Researcher: An arginine stands out at this site, hydrogen-bonding to the binder's backbone while lying close to a like-charged binder lysine. It belongs to our target, a Pseudomonas protein containing an antitoxin Xre/MbcA/ParS-like toxin-binding domain.

Target sequence: MPSAKVPRLTGLKKLEGKPLELLLRGQDTGDDPMLILRCTSEGFELLDVVNMIATSELYQQGEMVKRITGKSVRTVRRLLKEGASVRLDTPQSVIAYQYAAALELAIEVFGRQAKAESWLEQRATYFYGYVPLDLVGHALGFRMVEEYLNQIKYGVYQ

Starting 64-residue minibinder: MTEKEEIFLTLMVLLRFFMGKEATEEMERLIKEQNATEEQMNEIKKKILDGDKDVESYKKVLGL

A model of the two together, with the target as the first chain:
């Protein structure tokens, strides 16, 4: 797999509003359809996932940190203190991708991160009263959220 | 990217994640204004990871 040309830690200002691109160290999914498969198979580095989470007030909540990384904030602190490179396993890396992708797509659709985060955490009639954020951690739920957001983005109705 | 730049970016991530946006913006400004050394930034990083949530403690590392 070719190494990314972007520095290990991409600056927050450059990729504001692009949590997935930030998680991918600036790589664009449109250039390589296999990119996500390779990244999640290798496993995201914990610090890269933390970097993505740090851009979102919603994702920084302790319960969300646990959902996205599979680790409590206390565990994240300990692992980062130890200084060792820590990678999420493939299942957890897929989940981290899903959260990053859902947020980035929602920002694109609603125009501002605050609106996107508000939408993600509110019950939605389209999802039978479920909260979109609660669906994203499951592969099928993520596909439902992604499909809905893409329908808005491209004006496609079912 | 230089080692100093990597240390700086890592510190910004940790500040944002553990201390929040406002503290990060304040510390970013001060670190740049004081031209903080790698040693000073690593000391602040250690304080954050040790659970020290006191921004004034970080400022003292910068001599403020």
């Amino acid at each position: 797999m070719p190494s990314a040309k972007v520095p290990r830690l991409t600056g927050l200002k450059k990729l504001e509003g692009k949590p997935l691109e930030l998680l991918l160290r600036g790589q664009d999914t449109g250039d390589d359809p296999m990119l996500i498969l390779r990244c999640t198979s290798e496993g995201f580095e914990l610090l890269d996932v933390v970097n993505m989470i740090a851009t979102s007030e919603l994702y920084q909540q302790g319960e969300m940190v646990k959902r996205i990384t599979g680790k409590s904030v206390r565990t994240v602190r300990r692992l980062l203190k130890e200084g060792a490179s820590v990678r999420l396993d493939t299942p957890q890396s897929v989940i981290a991708y899903q959260y990053a992708a859902a947020l980035e797509l929602a920002i694109e659709v609603f125009g501002r991160q605050a609106k996107a985060e508000s939408w993600l955490e509110q019950r939605a009639t389209y999802f039978y009263g479920y909260v979109p954020l609660d669906l994203v951690g499951h592969a099928l739920g993520f596909r439902m959220v992604e499909e809905y957001l893409n329908q808005i983005k491209y004006g496609v109705y079912q | 990217m230089t080692e100093k730049e990597e240390i700086f970016l890592t510190l910004m991530v940790l500040l944002r994640f553990f201390m929040g946006k406002e503290a990060t913006e304040e510390m970013e400004r001060l670190i740049k204004e004081q031209n903080a050394t790698e040693e000073q930034m690593n000391e602040i990083k250690k304080k954050i990871l040790d659970g020290d949530k006191d921004v004034e403690s970080y400022k003292k590392v910068l001599g403020l």

Modeller: That arginine is the target's R77. All structures and binding changes here are computed, and none is confirmed by measurement. The baseline is the best design so far, beginning with this one.

Researcher: What's the binding outcome of F17->M, in the binder's first helix?

Modeller: A large predicted reduction. F17 rests against the target's V50, I53, V65 and V76, and with methionine no reliable pose emerges. This hydrophobic patch probably suits a rigid ring better than a flexible chain.

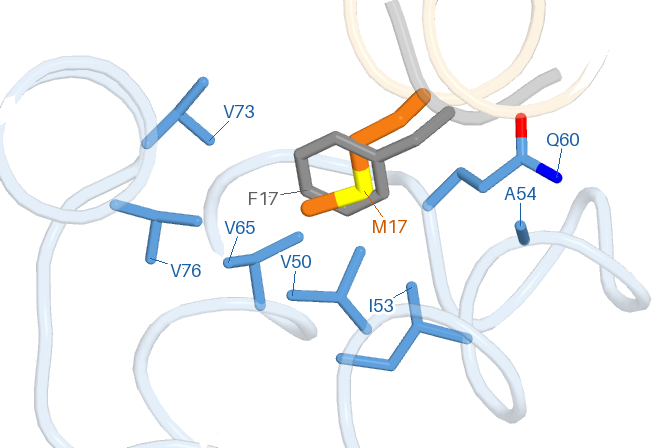
F17->M beside target V50, I53, V65 and V76, with the old side chain gray, the new one orange and target residues blue. Here and below, any dashes link polar atoms that lie close in one sampled model; the discussion ignores those that don't recur across predictions.

Researcher: Could F18->L + E28->Q cost the binder some of its grip?

Modeller: Yes, the predicted grip loosens greatly, and the pose becomes uncertain. In the baseline, F18 lies against target V73, R77 and L80, while E28, in helix 2, forms a salt bridge with target K13. Either the missing ring or the missing charge could be responsible.

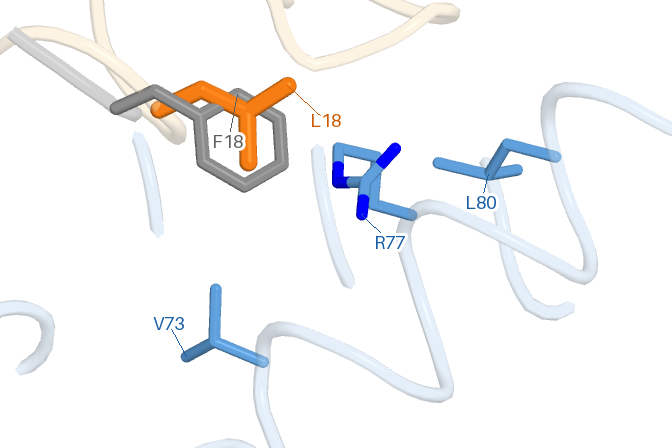
F18->L with target V73, R77 and L80.

Researcher: Does the L49->F mutant bind more tightly or more loosely than the baseline?

Modeller: Far more loosely, by prediction. L49, in helix 3, nestles against target L80 and K81, whereas the mutant has no dependable placement. Phenylalanine is also hydrophobic, so its size or shape is the likely problem.

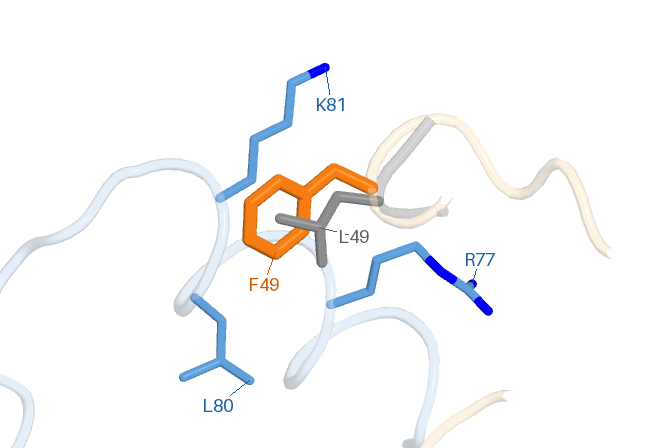
L49->F with target R77, L80 and K81.

Researcher: Should I expect L14->R + F17->V to leave binding intact, or change it?

Modeller: Expect a change, much for the worse, with no trustworthy pose. Binder L14 only grazes target L47 and L80, but arginine brings a charge near those leucines. Valine, meanwhile, may be too short for the patch F17 covers. The effects can't be separated.

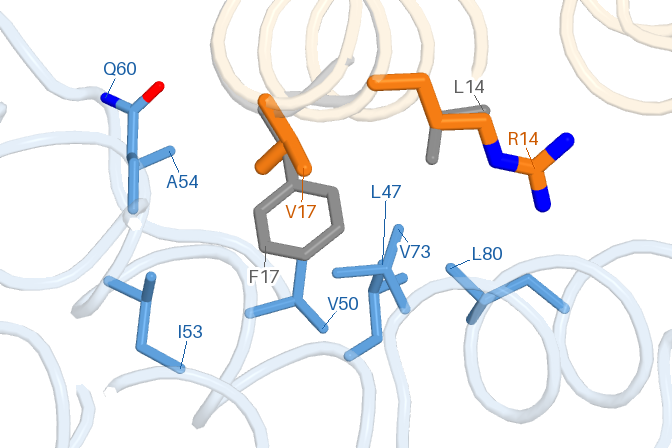
L14->R + F17->V laid onto the earlier design's pose, with target L47, V50, I53 and L80.

Researcher: Does M1->P make this a weaker binder?

Modeller: No, a stronger one in the prediction, and it becomes the baseline. Both residues sit against target P7 from the binder's N-terminal loop, so the contacts don't explain the gain. Proline may stiffen that end.

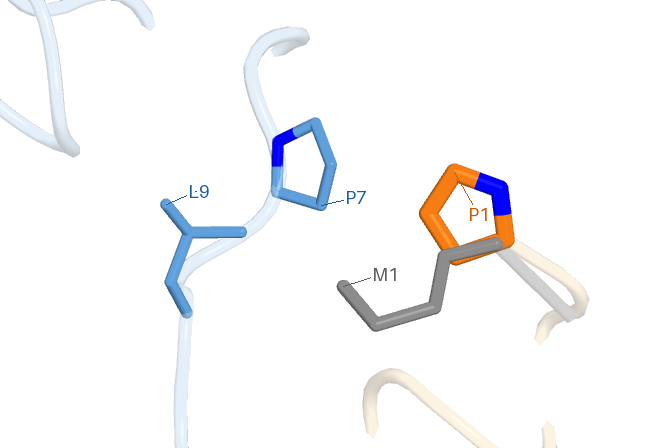
M1->P with target P7 and L9.

Researcher: Is binding better after R16->Q + L49->Q, or not?

Modeller: It's predicted to be far worse, without a convincing pose. R16, in helix 1, leans on target A54 and hydrogen-bonds to its backbone. Glutamine shortens that reach, and at position 49 it puts a polar group against target L80. Either could hurt.

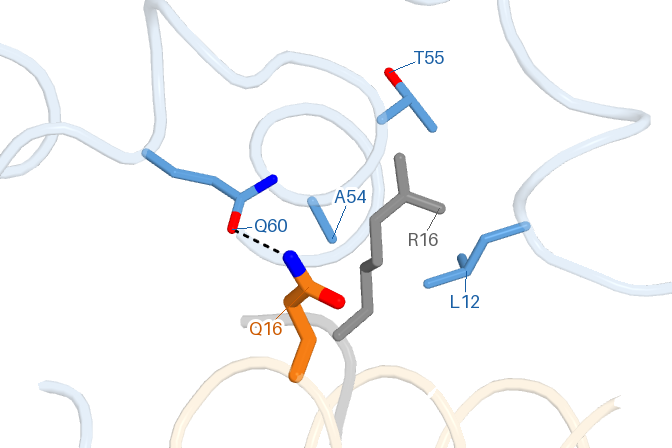
R16->Q with target L12, A54, T55 and Q60.

Researcher: What's the outcome of D50->N, in helix 3?

Modeller: A predicted reduction in binding. The salt bridge from D50 to target K81 becomes a hydrogen bond. Since the side chains are similar in size, the negative charge seems to be what helps.

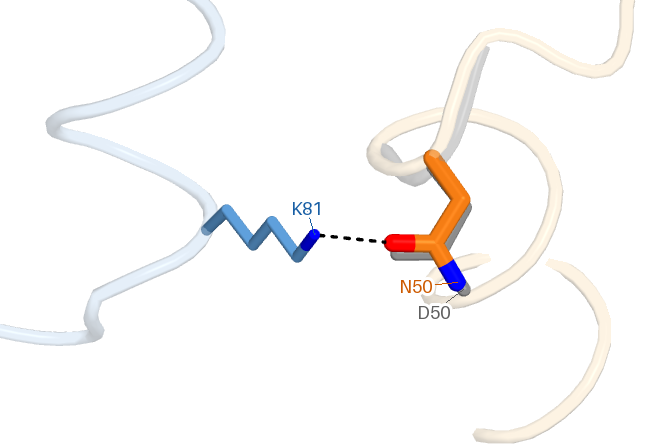
D50->N with target K81.

Researcher: Could L9->S + V13->L, both in helix 1, cost some grip?

Modeller: Yes, the modelled grip loosens. Binder L9 only brushes target R8 and T10, and serine settles against that threonine. V13 meets target V50 and N51, but leucine keeps only N51. Binder F18 gains contact with target V73, while binder L49 loses target L80. The longer leucine may fit poorly, though neither swap is isolated.

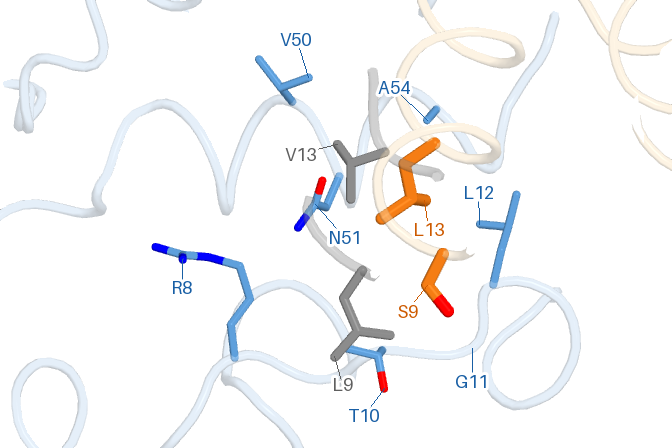
L9->S + V13->L with target R8, T10, V50 and N51.

Researcher: Does F17->Y bind more tightly or more loosely than the baseline?

Modeller: More loosely, according to the prediction. Tyrosine keeps target V50 and I53 and picks up A54, but gives up V65 and V76. Binder T10 also reaches target L47. The ring apparently preserves some of the fit, while its hydroxyl suits the hydrophobic patch poorly.

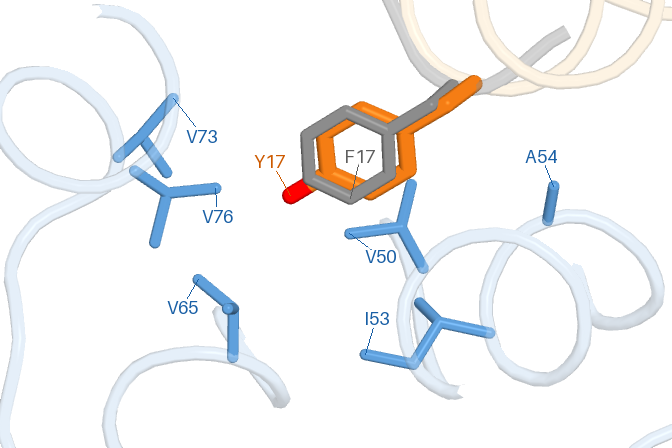
F17->Y with target V50, I53, A54, V65 and V76.

Researcher: Should I expect V13->Q + L49->T to leave binding intact?

Modeller: No, expect it to become much worse, with the docking unresolved. Both swaps make hydrophobic contacts more polar: V13 against target V50 and N51, and L49 against target L80 and K81. Glutamine also adds length and threonine removes it, so the cause is unclear.

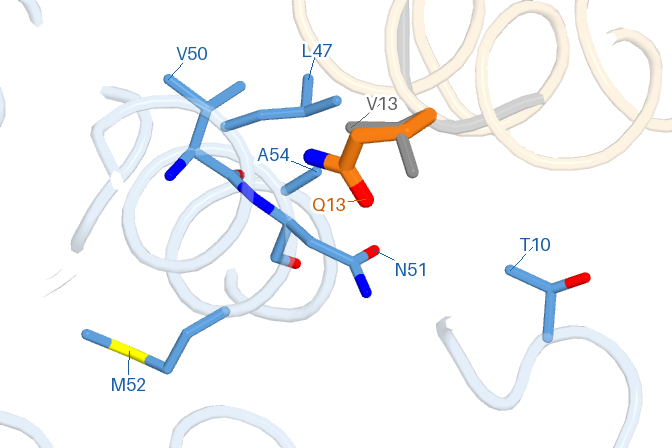
V13->Q laid onto the earlier design's pose, with target V50 and N51.

Researcher: Does E6->D + K45->A, in helices 1 and 3, weaken binding?

Modeller: No, predicted binding strengthens, and both swaps enter the baseline. Neither old residue has a steady contact. Now D6 lies against target R8, L9 and T10, and A45 against target V6. Binder E3 gains a salt bridge with target R8, and binder T10 hydrogen-bonds to target L9's backbone, although binder R16 loses its hydrogen bond to target A54. The pair seems to let the target's N-terminal loop settle against the binder.

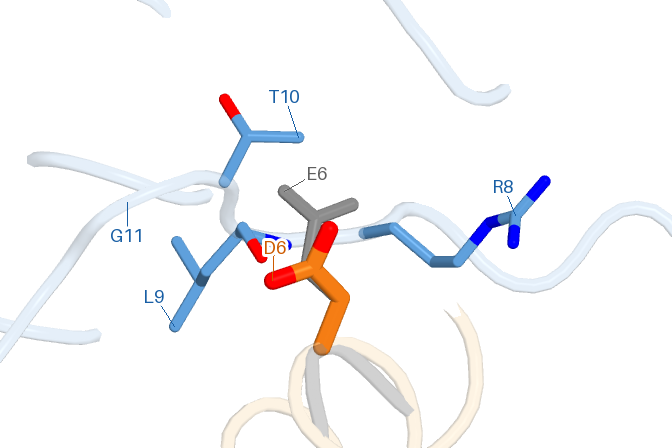
E6->D with target R8, L9, T10 and G11, the old binder laid onto the new pose.

Researcher: Is binding better after D6->V, or not?

Modeller: It's computed to be far worse. D6 lies along target R8, L9 and T10, and valine leaves no credible pose. A branched hydrophobic residue probably makes a poor partner for the arginine and the loop's backbone.

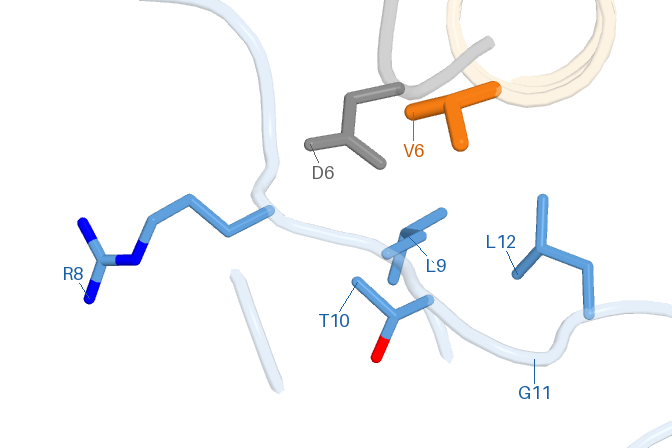
D6->V with target R8, L9 and T10.

Researcher: What's the binding outcome of D6->E + V13->T?

Modeller: A predicted improvement, making this the baseline. The restored glutamate gives up target L9 but keeps R8 and T10, adding a salt bridge to R8 and a hydrogen bond to G11's backbone. T13 keeps valine's contacts with target L9, V50 and N51, and its hydroxyl can account for a new hydrogen bond to N51. Binder P1 also meets target G11. Both swaps plausibly contribute.

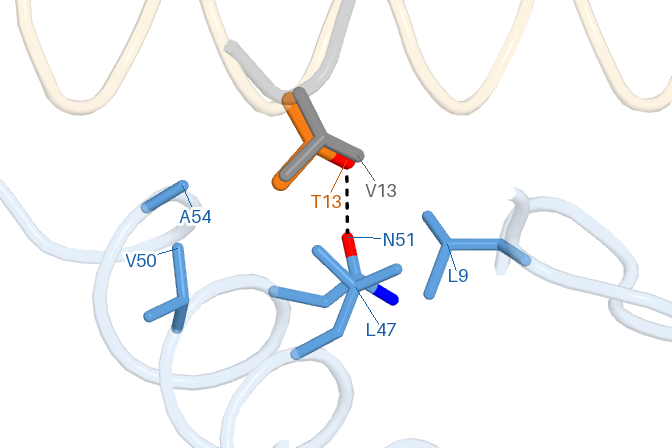
V13->T with target L9, V50 and N51.

Researcher: Could F18->Y + I48->A cost some grip?

Modeller: Yes, a great deal in the prediction, leaving the pose in doubt. Tyrosine adds a hydroxyl where F18 meets target V73, R77 and L80. I48, in helix 3, hydrogen-bonds to R77 through its backbone, which alanine retains, though a smaller side chain might support the helix less well. Neither can be singled out.

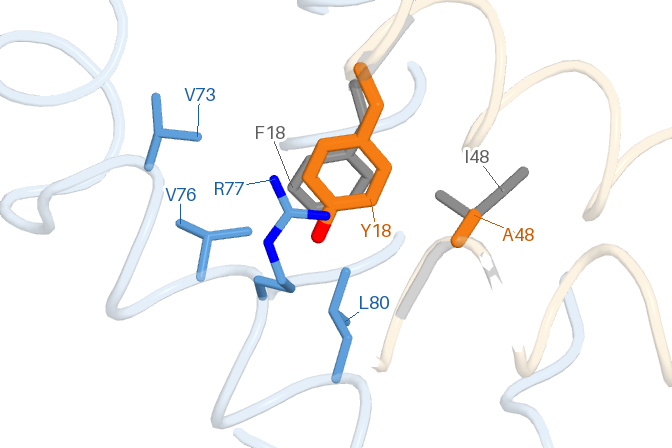
F18->Y + I48->A laid onto the earlier design's pose, with target V73, R77 and L80.

Researcher: Does T13->A + F18->L bind more tightly or more loosely than the baseline?

Modeller: More loosely, as modelled. A13 still touches target N51 but loses the hydrogen bond, along with target L9 and V50. L18 keeps target R77 but loses V73 and L80. Binder F17 gains target V73, and binder R16's backbone bonds to target Q60, evidently without making up for the smaller side chains.

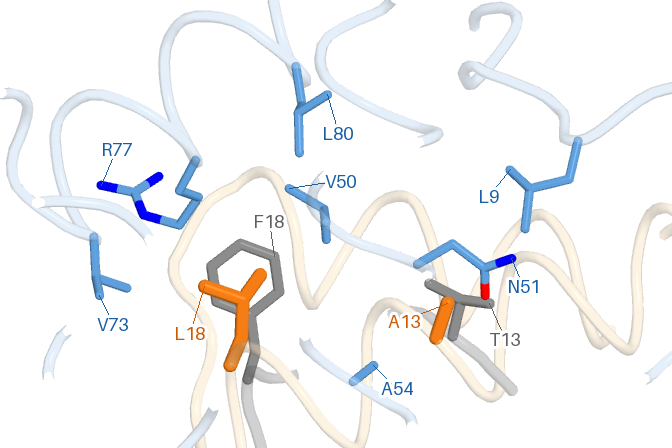
T13->A + F18->L with target L9, V50, N51, V73, R77 and L80.

Researcher: Should I expect L14->I to leave binding intact, or change it?

Modeller: Expect a change for the worse. Both residues only skim target L80, but the pose shifts. Binder L9 gains target R8 and T10, and binder T10 gains target L47, while binder P1 loses target G11 and binder E3 loses its packing and salt bridge with target R8. Isoleucine's branching near the backbone may alter how helix 1 sits.

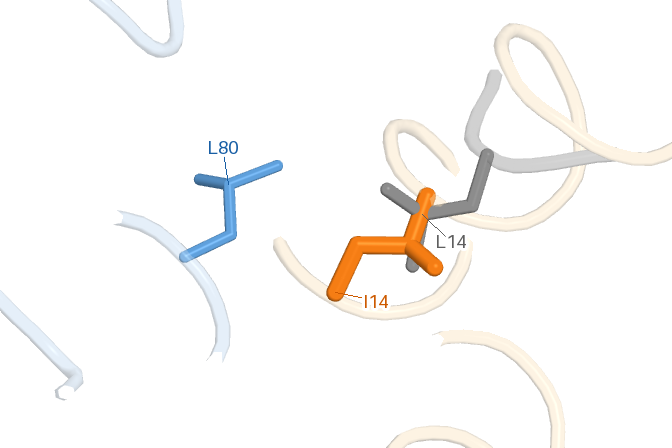
L14->I with target L80.

Researcher: Does L49->A + D50->N make this a weaker binder?

Modeller: Yes, much weaker by prediction, with no settled pose. Alanine removes most of the side chain touching target P7, L80 and K81, and asparagine removes the charge paired with K81. D50->N alone did less harm on an earlier baseline, suggesting that losing the leucine adds to the damage.

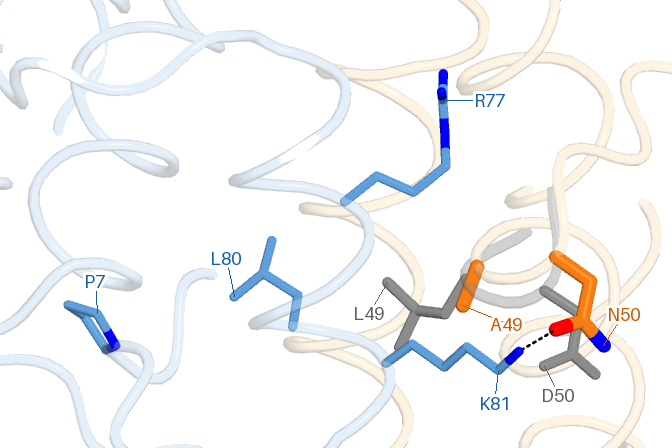
L49->A + D50->N with target P7, L80 and K81.

Researcher: Is binding better after R16->E, or not?

Modeller: It's predicted to be far worse, and the binder can't be placed reliably. By now R16 only rests against target A54, which hardly explains so large a drop. The reversed charge may be unwelcome near target E57.

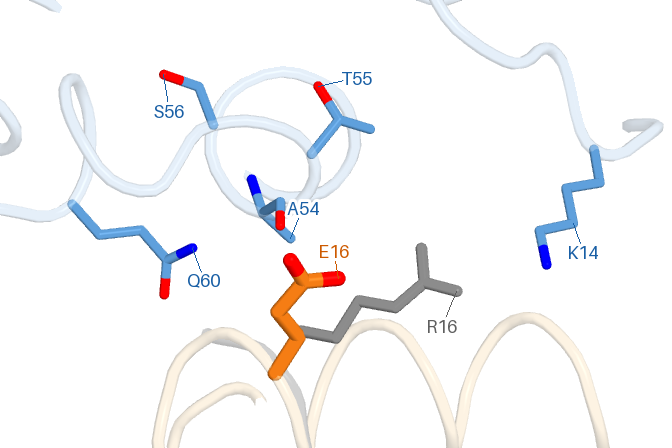
R16->E laid onto the earlier design's pose, with target K14, A54, T55 and Q60.

Researcher: Which design is best overall?

Modeller: The one carrying M1->P + V13->T + K45->A, with position 6 back to glutamate. It has a confident modelled interface and is predicted to bind far better than the start.

Final sequence: PTEKEEIFLTLMTLLRFFMGKEATEEMERLIKEQNATEEQMNEIAKKILDGDKDVESYKKVLGL

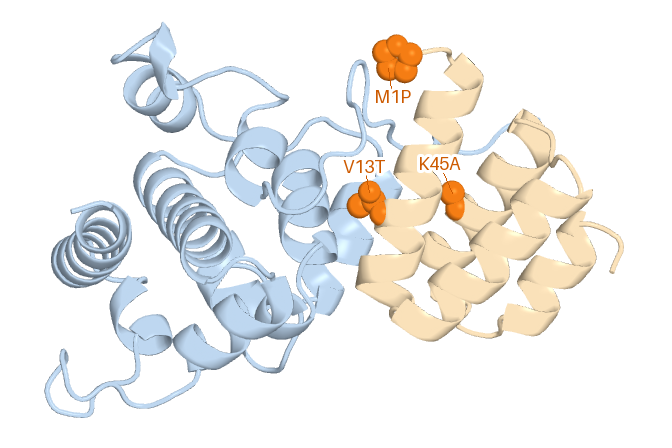
The final complex, with the target pale blue, the binder pale orange and side chains that differ from the start as orange spheres.

Researcher: So what does this target want from a binder?

Modeller: The predictions favor a hydrophobic center: binder F17 on target V50, I53, V65 and V76, and binder L49 on target P7, L80 and K81. Binder F18 against target V73, R77 and L80 also looks worth keeping, though it is only changed in pairs.

Around that center, they favor acidic binder residues at 3 and 6 for target R8, and at 50 for target K81, with arginine kept at 16. A compact threonine at 13 suits target N51, and alanine at 45 fits beside target V6, though both arrive with partner swaps. Proline is preferred to methionine at 1.

They argue against a flexible or hydroxyl-bearing replacement at binder position 17, an aromatic ring at 49, valine at 6, glutamate at 16, losing the charge at 50, and even the modest move to isoleucine at 14.